Antibody variants against a Chloroflexota SCP2 sterol-binding domain

The starting design was an antibody Fv, a pair of heavy and light variable domains, modelled against an SCP2 sterol-binding domain-containing protein from Chloroflexota. All structures and binding changes described here were computed, and none was measured at the bench.

Target sequence: MPIPDTAKEIIEAMPRAFQPEKAQGLRATYQLELSGEGGGTWVMEIADGRCQVREGRADAPDGTLTMAASDYVALAKGELDVMGAFMSGRIQFQGDLGLAAKLPSLFKR

Starting design: VH: EVQLVESGGGLVQPGGSLRLSCAASGFTFSDAIMNWVRQAPGKGLEWVSWISLEFGLIYYADSVKGRFTISRDNAKNSLSLQMNSLRDEDTAVYYCARIDIWVPNGGLDVWGQGTTVTVSS VL: DIQMTQSPSSVSASVGDRVTITCRASQGIGIYVAWYQQKPGKAPKFLIYAASTLQSGVPSRFSGSGSGTDFTLTISSLQPEDFATYYCLQYGVTPLTFGGGTKVEIK

Backbone model:
Amino acid sequence: MPIPDTAKEIIEAMPRAFQPEKAQGLRATYQLELSGEGGGTWVMEIADGRCQVREGRADAPDGTLTMAASDYVALAKGELDVMGAFMSGRIQFQGDLGLAAKLPSLFKR
Amino acid sequence: EVQLVESGGGLVQPGGSLRLSCAASGFTFSDAIMNWVRQAPGKGLEWVSWISLEFGLIYYADSVKGRFTISRDNAKNSLSLQMNSLRDEDTAVYYCARIDIWVPNGGLDVWGQGTTVTVSS
Amino acid sequence: DIQMTQSPSSVSASVGDRVTITCRASQGIGIYVAWYQQKPGKAPKFLIYAASTLQSGVPSRFSGSGSGTDFTLTISSLQPEDFATYYCLQYGVTPLTFGGGTKVEIK
């Protein structure tokens, strides 16, 4: 079960890694904005114990995660110093900070 | 009744160290993003640092990065701030404050009463 | 870092006056502004979050508005207990940043 090499493939696989038991009661729309090679924009919607992703933009997301596509791939592979990246601004989140704090726990690694 | 109580403040010489603690009660500590905010005498509020839920994401203000270390012990409902290489400008009242992750769009809603750090020759 | 420019730095007012305090963010921050009241020697008191949502227990004479870069706190009829210093906080983007404060003084 190797982790995909592209951000698109990783994002499209996230619903299968989703942990409904960690998201009980959560209703949130996350905007993902990935820059650089292999980047793009995706929306992740969590509600009723389900996670769905689509390409595009949400009108009023609860939070927006911004980072390079290459960093997202490294994050998924466990190769990114997440704390260092967040502190240096390589990972940026704008919006509801409680949603930022929950995001890592919602998906298996 | 949600409560935060800071301790560990005191007088210290420049270059010295101090460890602050914040004891939390009346809420599920592991569901809160914990923050340190300080206020120099006669000055405004300055955000210092935050730490996510379980050990995870941490962010520091540039003014303290590399000198201060935030940590938490969820089993003890305790937040800490280790302050090293203290400077005159670190003199302030230090507050801990929380963000409850279950409040949509929530901010720093509960504050302790503060502990005073004085850095003086 | 987001700069929060708070104005005025002070205001002299009488009981019953309408007081308006503004904060301007250096870039868009959505609705993620909170407002705090602080009296000397005390911790800040949480008044408003998400630009306009009044915290439980806060009197209805306090209101907030704005989104994007321009935000206001309004006290519709100033009371004796409202003489204090007020701070805005943006908490939508790290690092979190406070405005410089507005001291509301008795005229």

Residues are numbered sequentially along each chain, not by an antibody scheme. The heavy chain covered a largely hydrophobic, helical surface. Its CDR-H2 loop lay against target Met83, Phe86, Met87 and Ala101, while CDR-H1 and CDR-H3 together reached target Leu97, Gly98, Ala101 and Lys102. The light chain met the neighbouring stretch, target Gln94 to Asp96, through packing and backbone hydrogen bonds. Each variant was made from, and compared with, the best design so far, called the reference.

1. The first variant paired heavy Phe55 to Val with light Tyr91 to Phe. Heavy Phe55 had no consistent partner on the target, and light Tyr91 only grazed target Gly95 and Leu97. With this pair, the antibody ended up with far worse predicted binding, and the starting design remained the reference. The variant could not be placed reliably on the target. The sparse original contacts did not explain so large a loss, and neither mutation could be singled out.

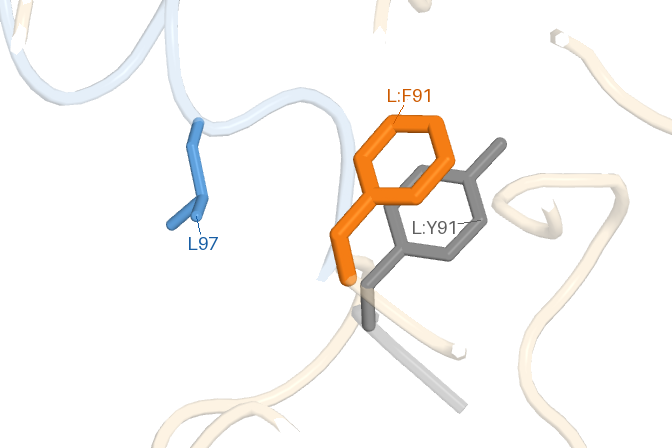
Light Tyr91 to Phe is shown beside target Leu97, with the old side chain gray, the new one orange and the target blue. The close-ups each come from a single predicted structure, whose polar contacts are dashed; the text follows the consensus of the predictions, so the two can differ.

2. Heavy Ile101 to Leu came with light Ile29 to Thr. Heavy Ile101, in CDR-H3, rested against target Gly98 and Lys102, while light Ile29 brushed target Gln94. With both mutations made, binding was predicted to be much poorer, and neither was kept. No dependable bound structure emerged. A close fit around the branched heavy Ile101 may have been disturbed, although the light mutation could also have contributed.

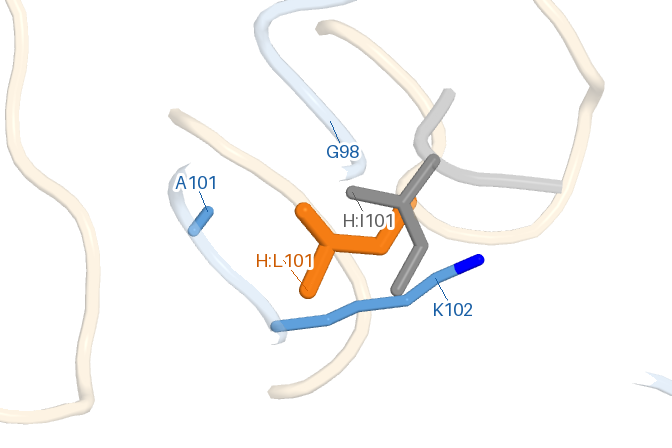
Heavy Ile101 to Leu is shown with target Gly98, Ala101 and Lys102.

3. Heavy Ile33 to Thr changed a CDR-H1 residue that lay against target Leu97 and Ala101. For this variant, modelled binding deteriorated sharply, so the reference stood. Its position on the target was too uncertain to read contacts from. Threonine branches like isoleucine but is shorter and polar, so it probably covered this nonpolar patch poorly.

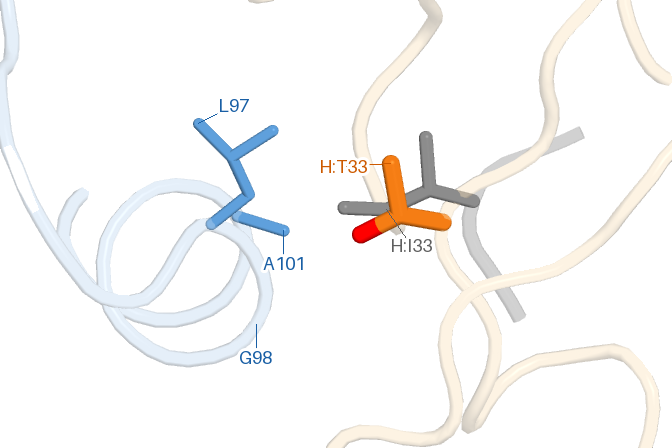
Heavy Ile33 to Thr is shown with target Leu97, Gly98 and Ala101.

4. Light Tyr91 to Leu replaced the CDR-L3 ring that skimmed target Gly95 and Leu97. When it was introduced, predicted binding stayed about the same, and tyrosine was retained. Leucine made the same glancing contacts, suggesting that the interface needed neither the ring nor its hydroxyl.

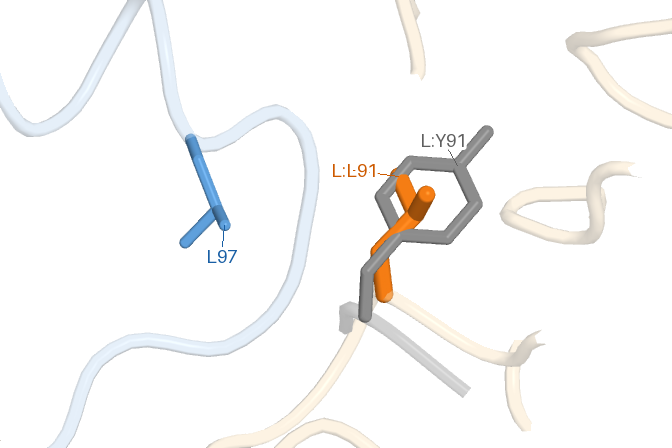
Light Tyr91 to Leu is shown next to target Leu97.

5. Heavy Phe55 to Gly removed a CDR-H2 side chain with no lasting target contact. The variant showed computed binding on par with the reference and was not adopted. Glycine just reached target Met83, while light Thr94 lost its packing against target Phe86. The ring at heavy 55 apparently contributed little.

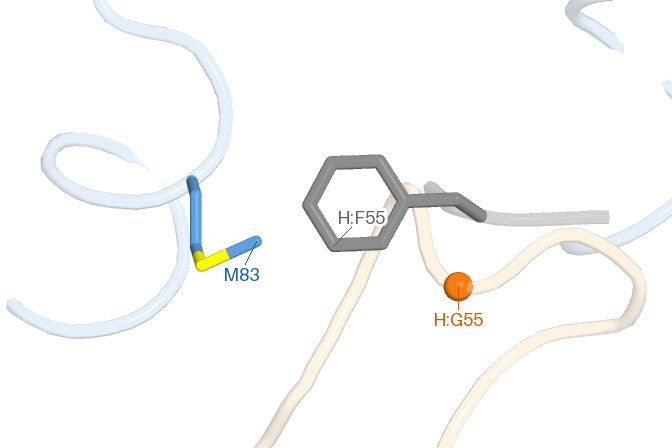
Heavy Phe55 to Gly is shown near target Met83.

6. Heavy Trp50 to Phe altered a CDR-H2 residue that leaned on target Phe86. Predicted binding after this mutation improved, and the variant became the reference. The new ring kept that contact and also met target Leu97. Being smaller, it may have settled more easily between the two hydrophobic side chains.

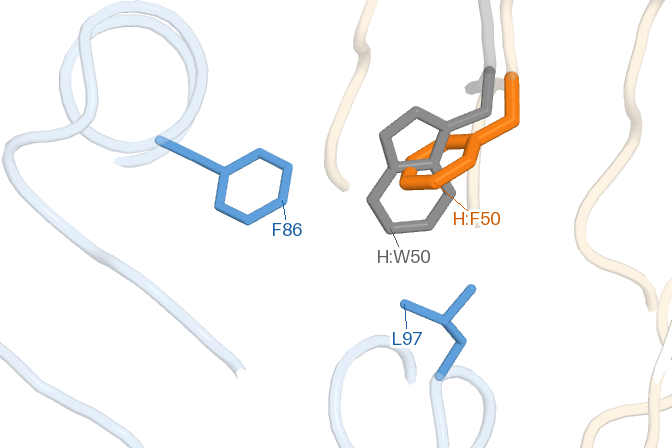
Heavy Trp50 to Phe is shown with target Phe86 and Leu97.

7. Heavy Gly56 to Asp was combined with heavy Asn105 to Arg. The glycine had grazed target Met83, and the asparagine's backbone had hydrogen-bonded to target Asp96. The antibody ended up binding better in the prediction, and both mutations were carried forward. Heavy Asp56 lightly touched target Val82, Met83 and Pro104, heavy Arg105 kept the backbone bond, and heavy Leu57 gained packing against target Ala100. Replacing glycine may have steadied CDR-H2, or arginine may have suited the acidic surface nearby, but the effects were not separated.

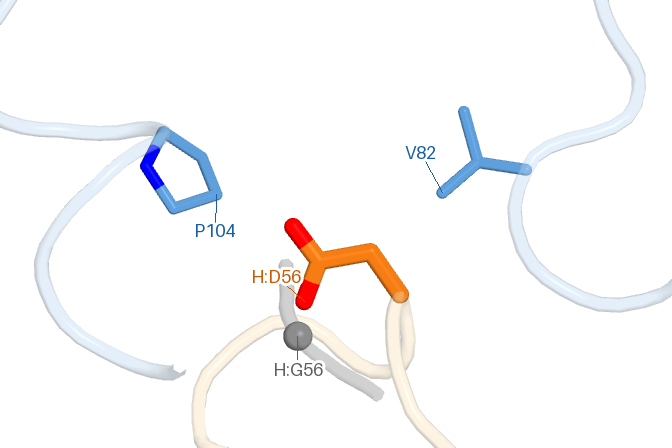
Heavy Gly56 to Asp is shown with target Val82 and Pro104.

8. Heavy Ile101 to Gln changed a residue that packed against target Gly98 and Lys102 and now also made a backbone hydrogen bond to that lysine. With this mutation, binding was expected to be far poorer, and isoleucine stayed. No reliable placement was found. Because the mutation came alone, it implicated this position directly: a flexible, polar side chain probably could not reproduce isoleucine's compact fit.

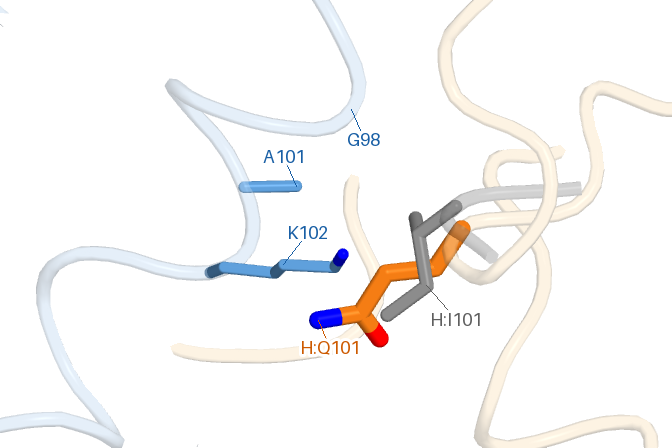
Heavy Ile101 to Gln is laid onto the earlier design's pose, beside target Gly98, Ala101 and Lys102.

9. This variant carried heavy Ile33 to Trp, Leu53 to Phe, Ile58 to Leu and Ile101 to His. In that order, the old residues had contacted target Leu97 and Ala101; Ala101; Met83; and Gly98 and Lys102. Its modelled binding deteriorated greatly, and the set was dropped. The bound arrangement was uncertain. Bulky rings may have crowded the helix around target Ala101, though no single mutation could be blamed.

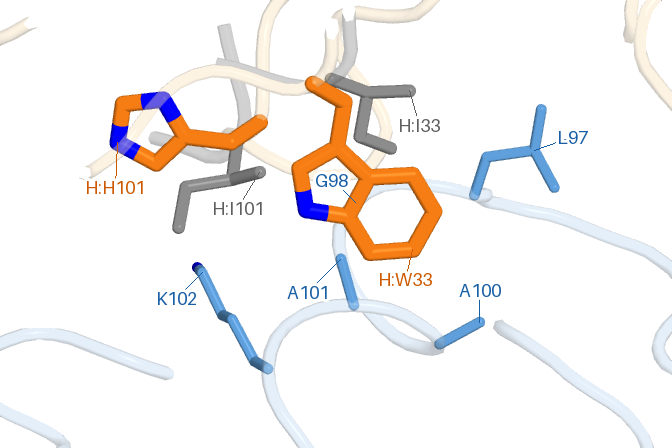
Heavy Ile101 to His and Ile33 to Trp are laid onto the earlier design's pose, with target Leu97, Gly98, Ala100, Ala101 and Lys102.

10. Heavy Ser52 to Asn and Tyr59 to Asp were joined by light Gly92 to Glu and Leu96 to Ile. Heavy Tyr59 lay against target Phe86, and light Gly92 shared a backbone hydrogen bond with target Gly95. Heavy Ser52 and light Leu96 brushed target Ala101 and Leu97, respectively. Once these mutations were introduced, predicted binding weakened severely, and none was kept. Heavy Asp59 had no stable contact, light Glu92 kept the bond and added packing against target Gln94, and the two glancing contacts persisted. Trading an aromatic ring for a short acid beside target Phe86 was a plausible cause, though it was not tested alone.

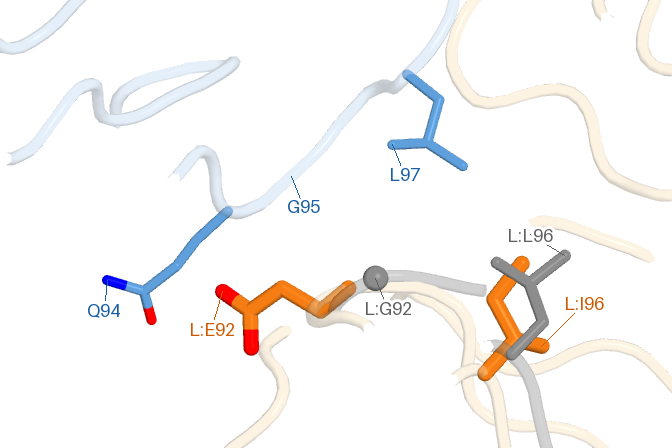
Light Gly92 to Glu and Leu96 to Ile are shown with target Gln94, Gly95 and Leu97.

11. Heavy Trp102 to Tyr exchanged the CDR-H3 ring lying against target Lys102. The variant showed weaker computed binding than the reference and was set aside. Tyrosine scarcely reached the lysine, and heavy Ile101 lost its backbone bond to it. A new salt bridge from heavy Arg105 to target Asp62 evidently did not compensate. Tryptophan's broader face probably held the lysine better.

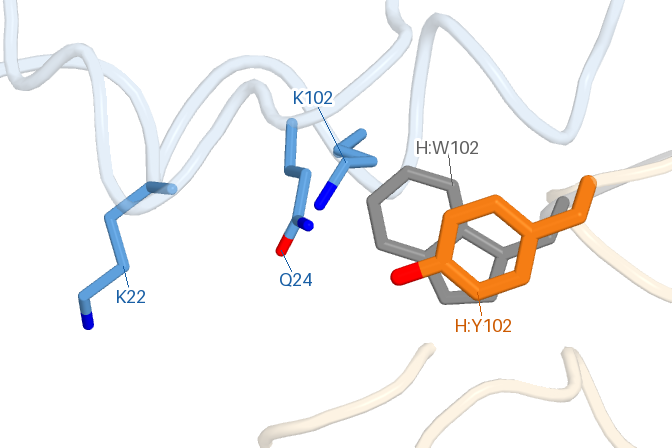
Heavy Trp102 to Tyr is shown with target Lys22, Gln24 and Lys102.

12. Heavy Leu53 to Asn changed a CDR-H2 residue that sat against target Ala101. Predicted binding afterwards improved, making this the reference. Asparagine touched the alanine only faintly, so the contacts did not explain the gain. A polar residue may simply have suited a partly exposed position.

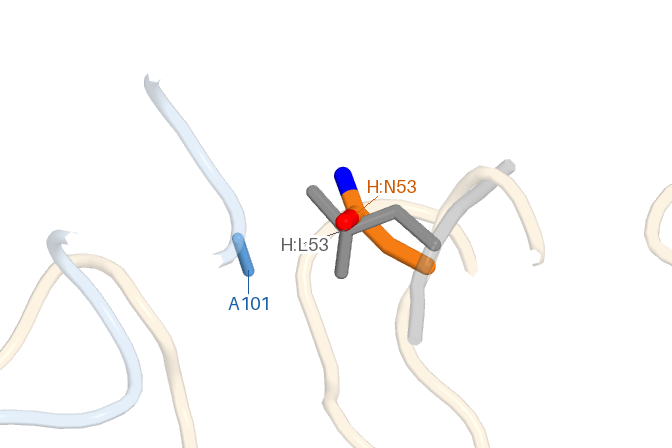
Heavy Leu53 to Asn is shown beside target Ala101.

13. Heavy Phe50 to Trp and Phe55 to Gly came with light Gly92 to Tyr and Thr94 to Leu. Heavy Phe50 packed against target Phe86 and Leu97, which light Thr94 only skimmed. Heavy Phe55 grazed target Met83, and light Gly92 bonded to the backbone of target Gly95. The antibody ended up with better predicted binding, and all four mutations entered the reference. Light Tyr92 kept the backbone bond while covering target Gln94 and Gly95, and light Leu94 packed against target Phe86 and Leu97. Heavy Gly55 still grazed target Met83. Heavy Trp50 held target Phe86, but neither it nor heavy Ile33 now packed against target Leu97, and heavy Leu57 lost its packing with target Ala100. The light chain may have taken over the covering of target Leu97, although the gain could be credited only to the whole set.

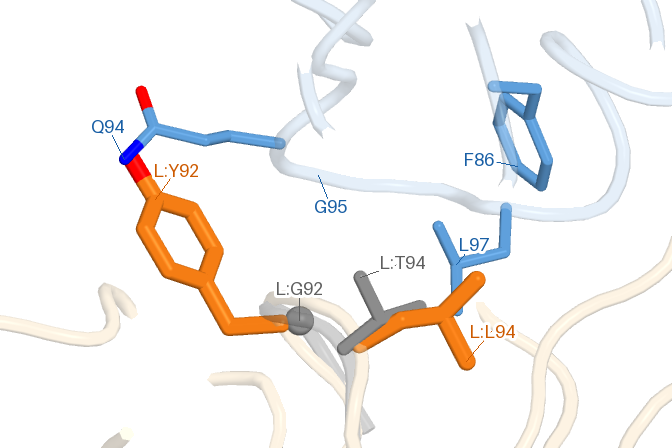
Light Gly92 to Tyr and Thr94 to Leu are shown with target Phe86, Gln94, Gly95 and Leu97.

14. Heavy Tyr59 to Arg replaced a ring resting on target Phe86 and Met87. With this mutation, binding was expected to be comparable, and the reference kept tyrosine. Arginine preserved both contacts and hydrogen-bonded to the backbone of target Phe86 and Ile91. Its long hydrocarbon stem apparently supplied packing that aspartate could not, while the new bonds may only have repaid the cost of shedding water.

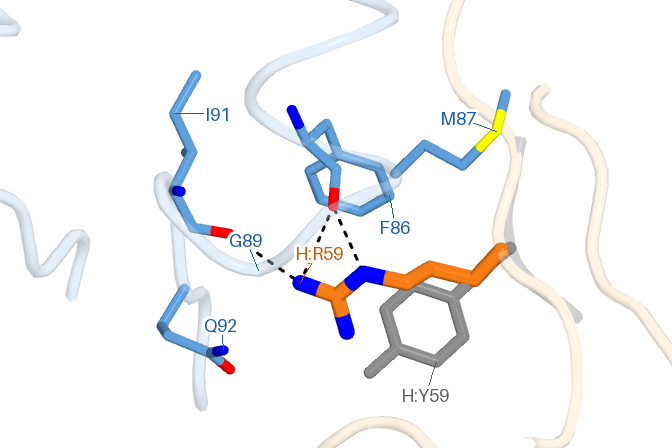
Heavy Tyr59 to Arg is shown with target Phe86, Met87, Gly89, Ile91 and Gln92.

15. Heavy Asp56 to Ile altered a residue that by now lay against target Pro104. For this variant, modelled binding persisted essentially unchanged, and aspartate stayed. Isoleucine met the same proline, and heavy Leu57 regained its packing against target Ala100. The negative charge therefore seemed dispensable here.

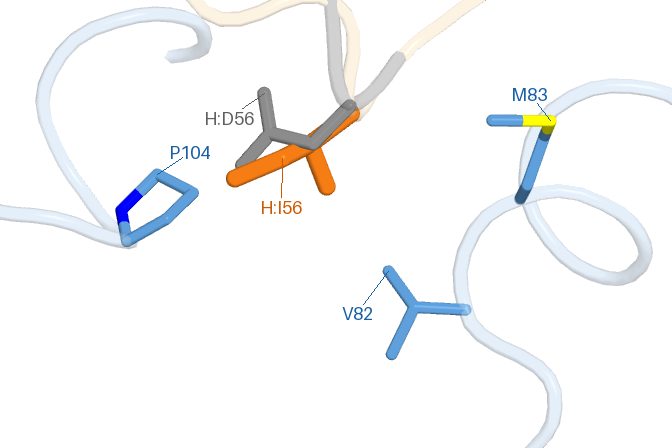
Heavy Asp56 to Ile is shown with target Val82, Met83 and Pro104.

16. Heavy Asn53 to Asp, Trp102 to Glu and Gly107 to Pro were combined with light Tyr91 to Leu. Heavy Trp102 packed against target Gln24 and Lys102, while heavy Gly107 had no regular partner. Heavy Asn53 brushed target Ala101, and light Tyr91 brushed target Gly95 and Leu97. Predicted binding after these mutations remained comparable, and the reference was unchanged. Heavy Glu102 formed a salt bridge with target Lys102, and the other mutated positions behaved as before. Hydrogen bonds from heavy Ile101 to target Lys102 and from light Tyr32 to target Asp96 were lost. Charge pairing may have replaced tryptophan's packing in a way tyrosine could not, though the accompanying mutations left this uncertain.

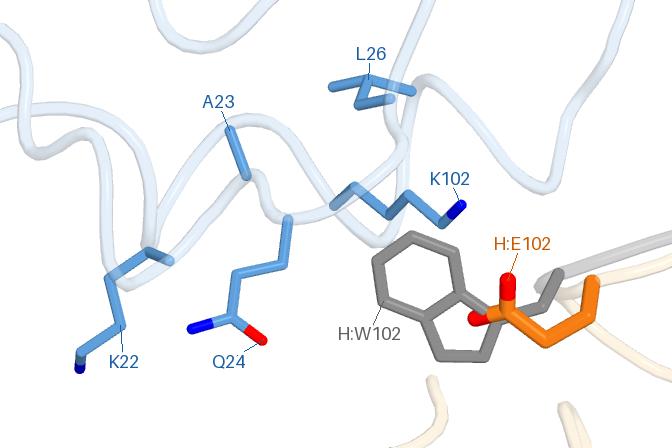
Heavy Trp102 to Glu is shown with target Lys22, Ala23, Gln24, Leu26 and Lys102.

The best design overall was variant 13, which had a confidently modelled interface and far better predicted binding than the start. It carried heavy Leu53 to Asn, Phe55 to Gly, Gly56 to Asp and Asn105 to Arg, with light Gly92 to Tyr and Thr94 to Leu. Heavy position 50 had returned to its original tryptophan.

Final design: VH: EVQLVESGGGLVQPGGSLRLSCAASGFTFSDAIMNWVRQAPGKGLEWVSWISNEGDLIYYADSVKGRFTISRDNAKNSLSLQMNSLRDEDTAVYYCARIDIWVPRGGLDVWGQGTTVTVSS VL: DIQMTQSPSSVSASVGDRVTITCRASQGIGIYVAWYQQKPGKAPKFLIYAASTLQSGVPSRFSGSGSGTDFTLTISSLQPEDFATYYCLQYYVLPLTFGGGTKVEIK

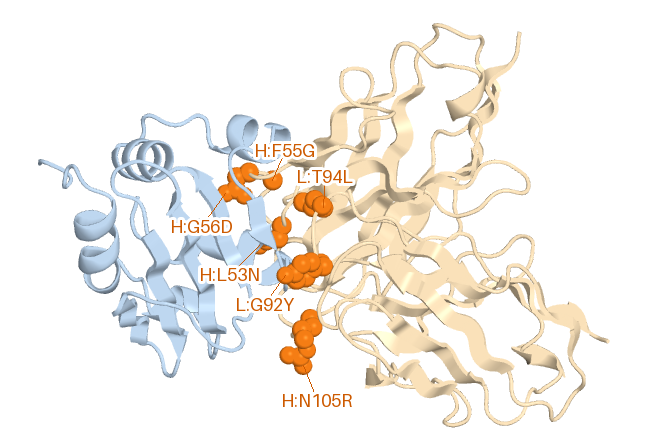
The whole final complex is shown with the target pale blue, the antibody pale orange and the side chains that differ from the start as orange spheres.

The predictions favored a binder that covered target Phe86 and Leu97 with hydrophobic side chains, using either Phe at heavy 50 or Trp there together with Leu at light 94. They favored isoleucine at heavy 33 and 101, against the helix from target Leu97 to Lys102. Heavy 59 suited a side chain long enough to lie across target Phe86 and Met87, either Tyr or Arg. Heavy 102 appeared to need a firm hold on target Lys102, through tryptophan's broad ring or possibly a glutamate salt bridge.

Around that core, the best design kept hydrogen bonds from light Tyr32, light Tyr92 and heavy Arg105 to the target loop at Gly95 and Asp96. Heavy 53 favored a small polar residue, while heavy 55, heavy 56 and light 91 allowed some variety. The predictions argued against polar replacements at heavy 33 or 101 and against tyrosine at heavy 102. Less certainly, because the mutations came in groups, they also disfavored bulky rings around target Ala101, leucine at heavy 101, a short acid at heavy 59, and heavy Val55 paired with light Phe91.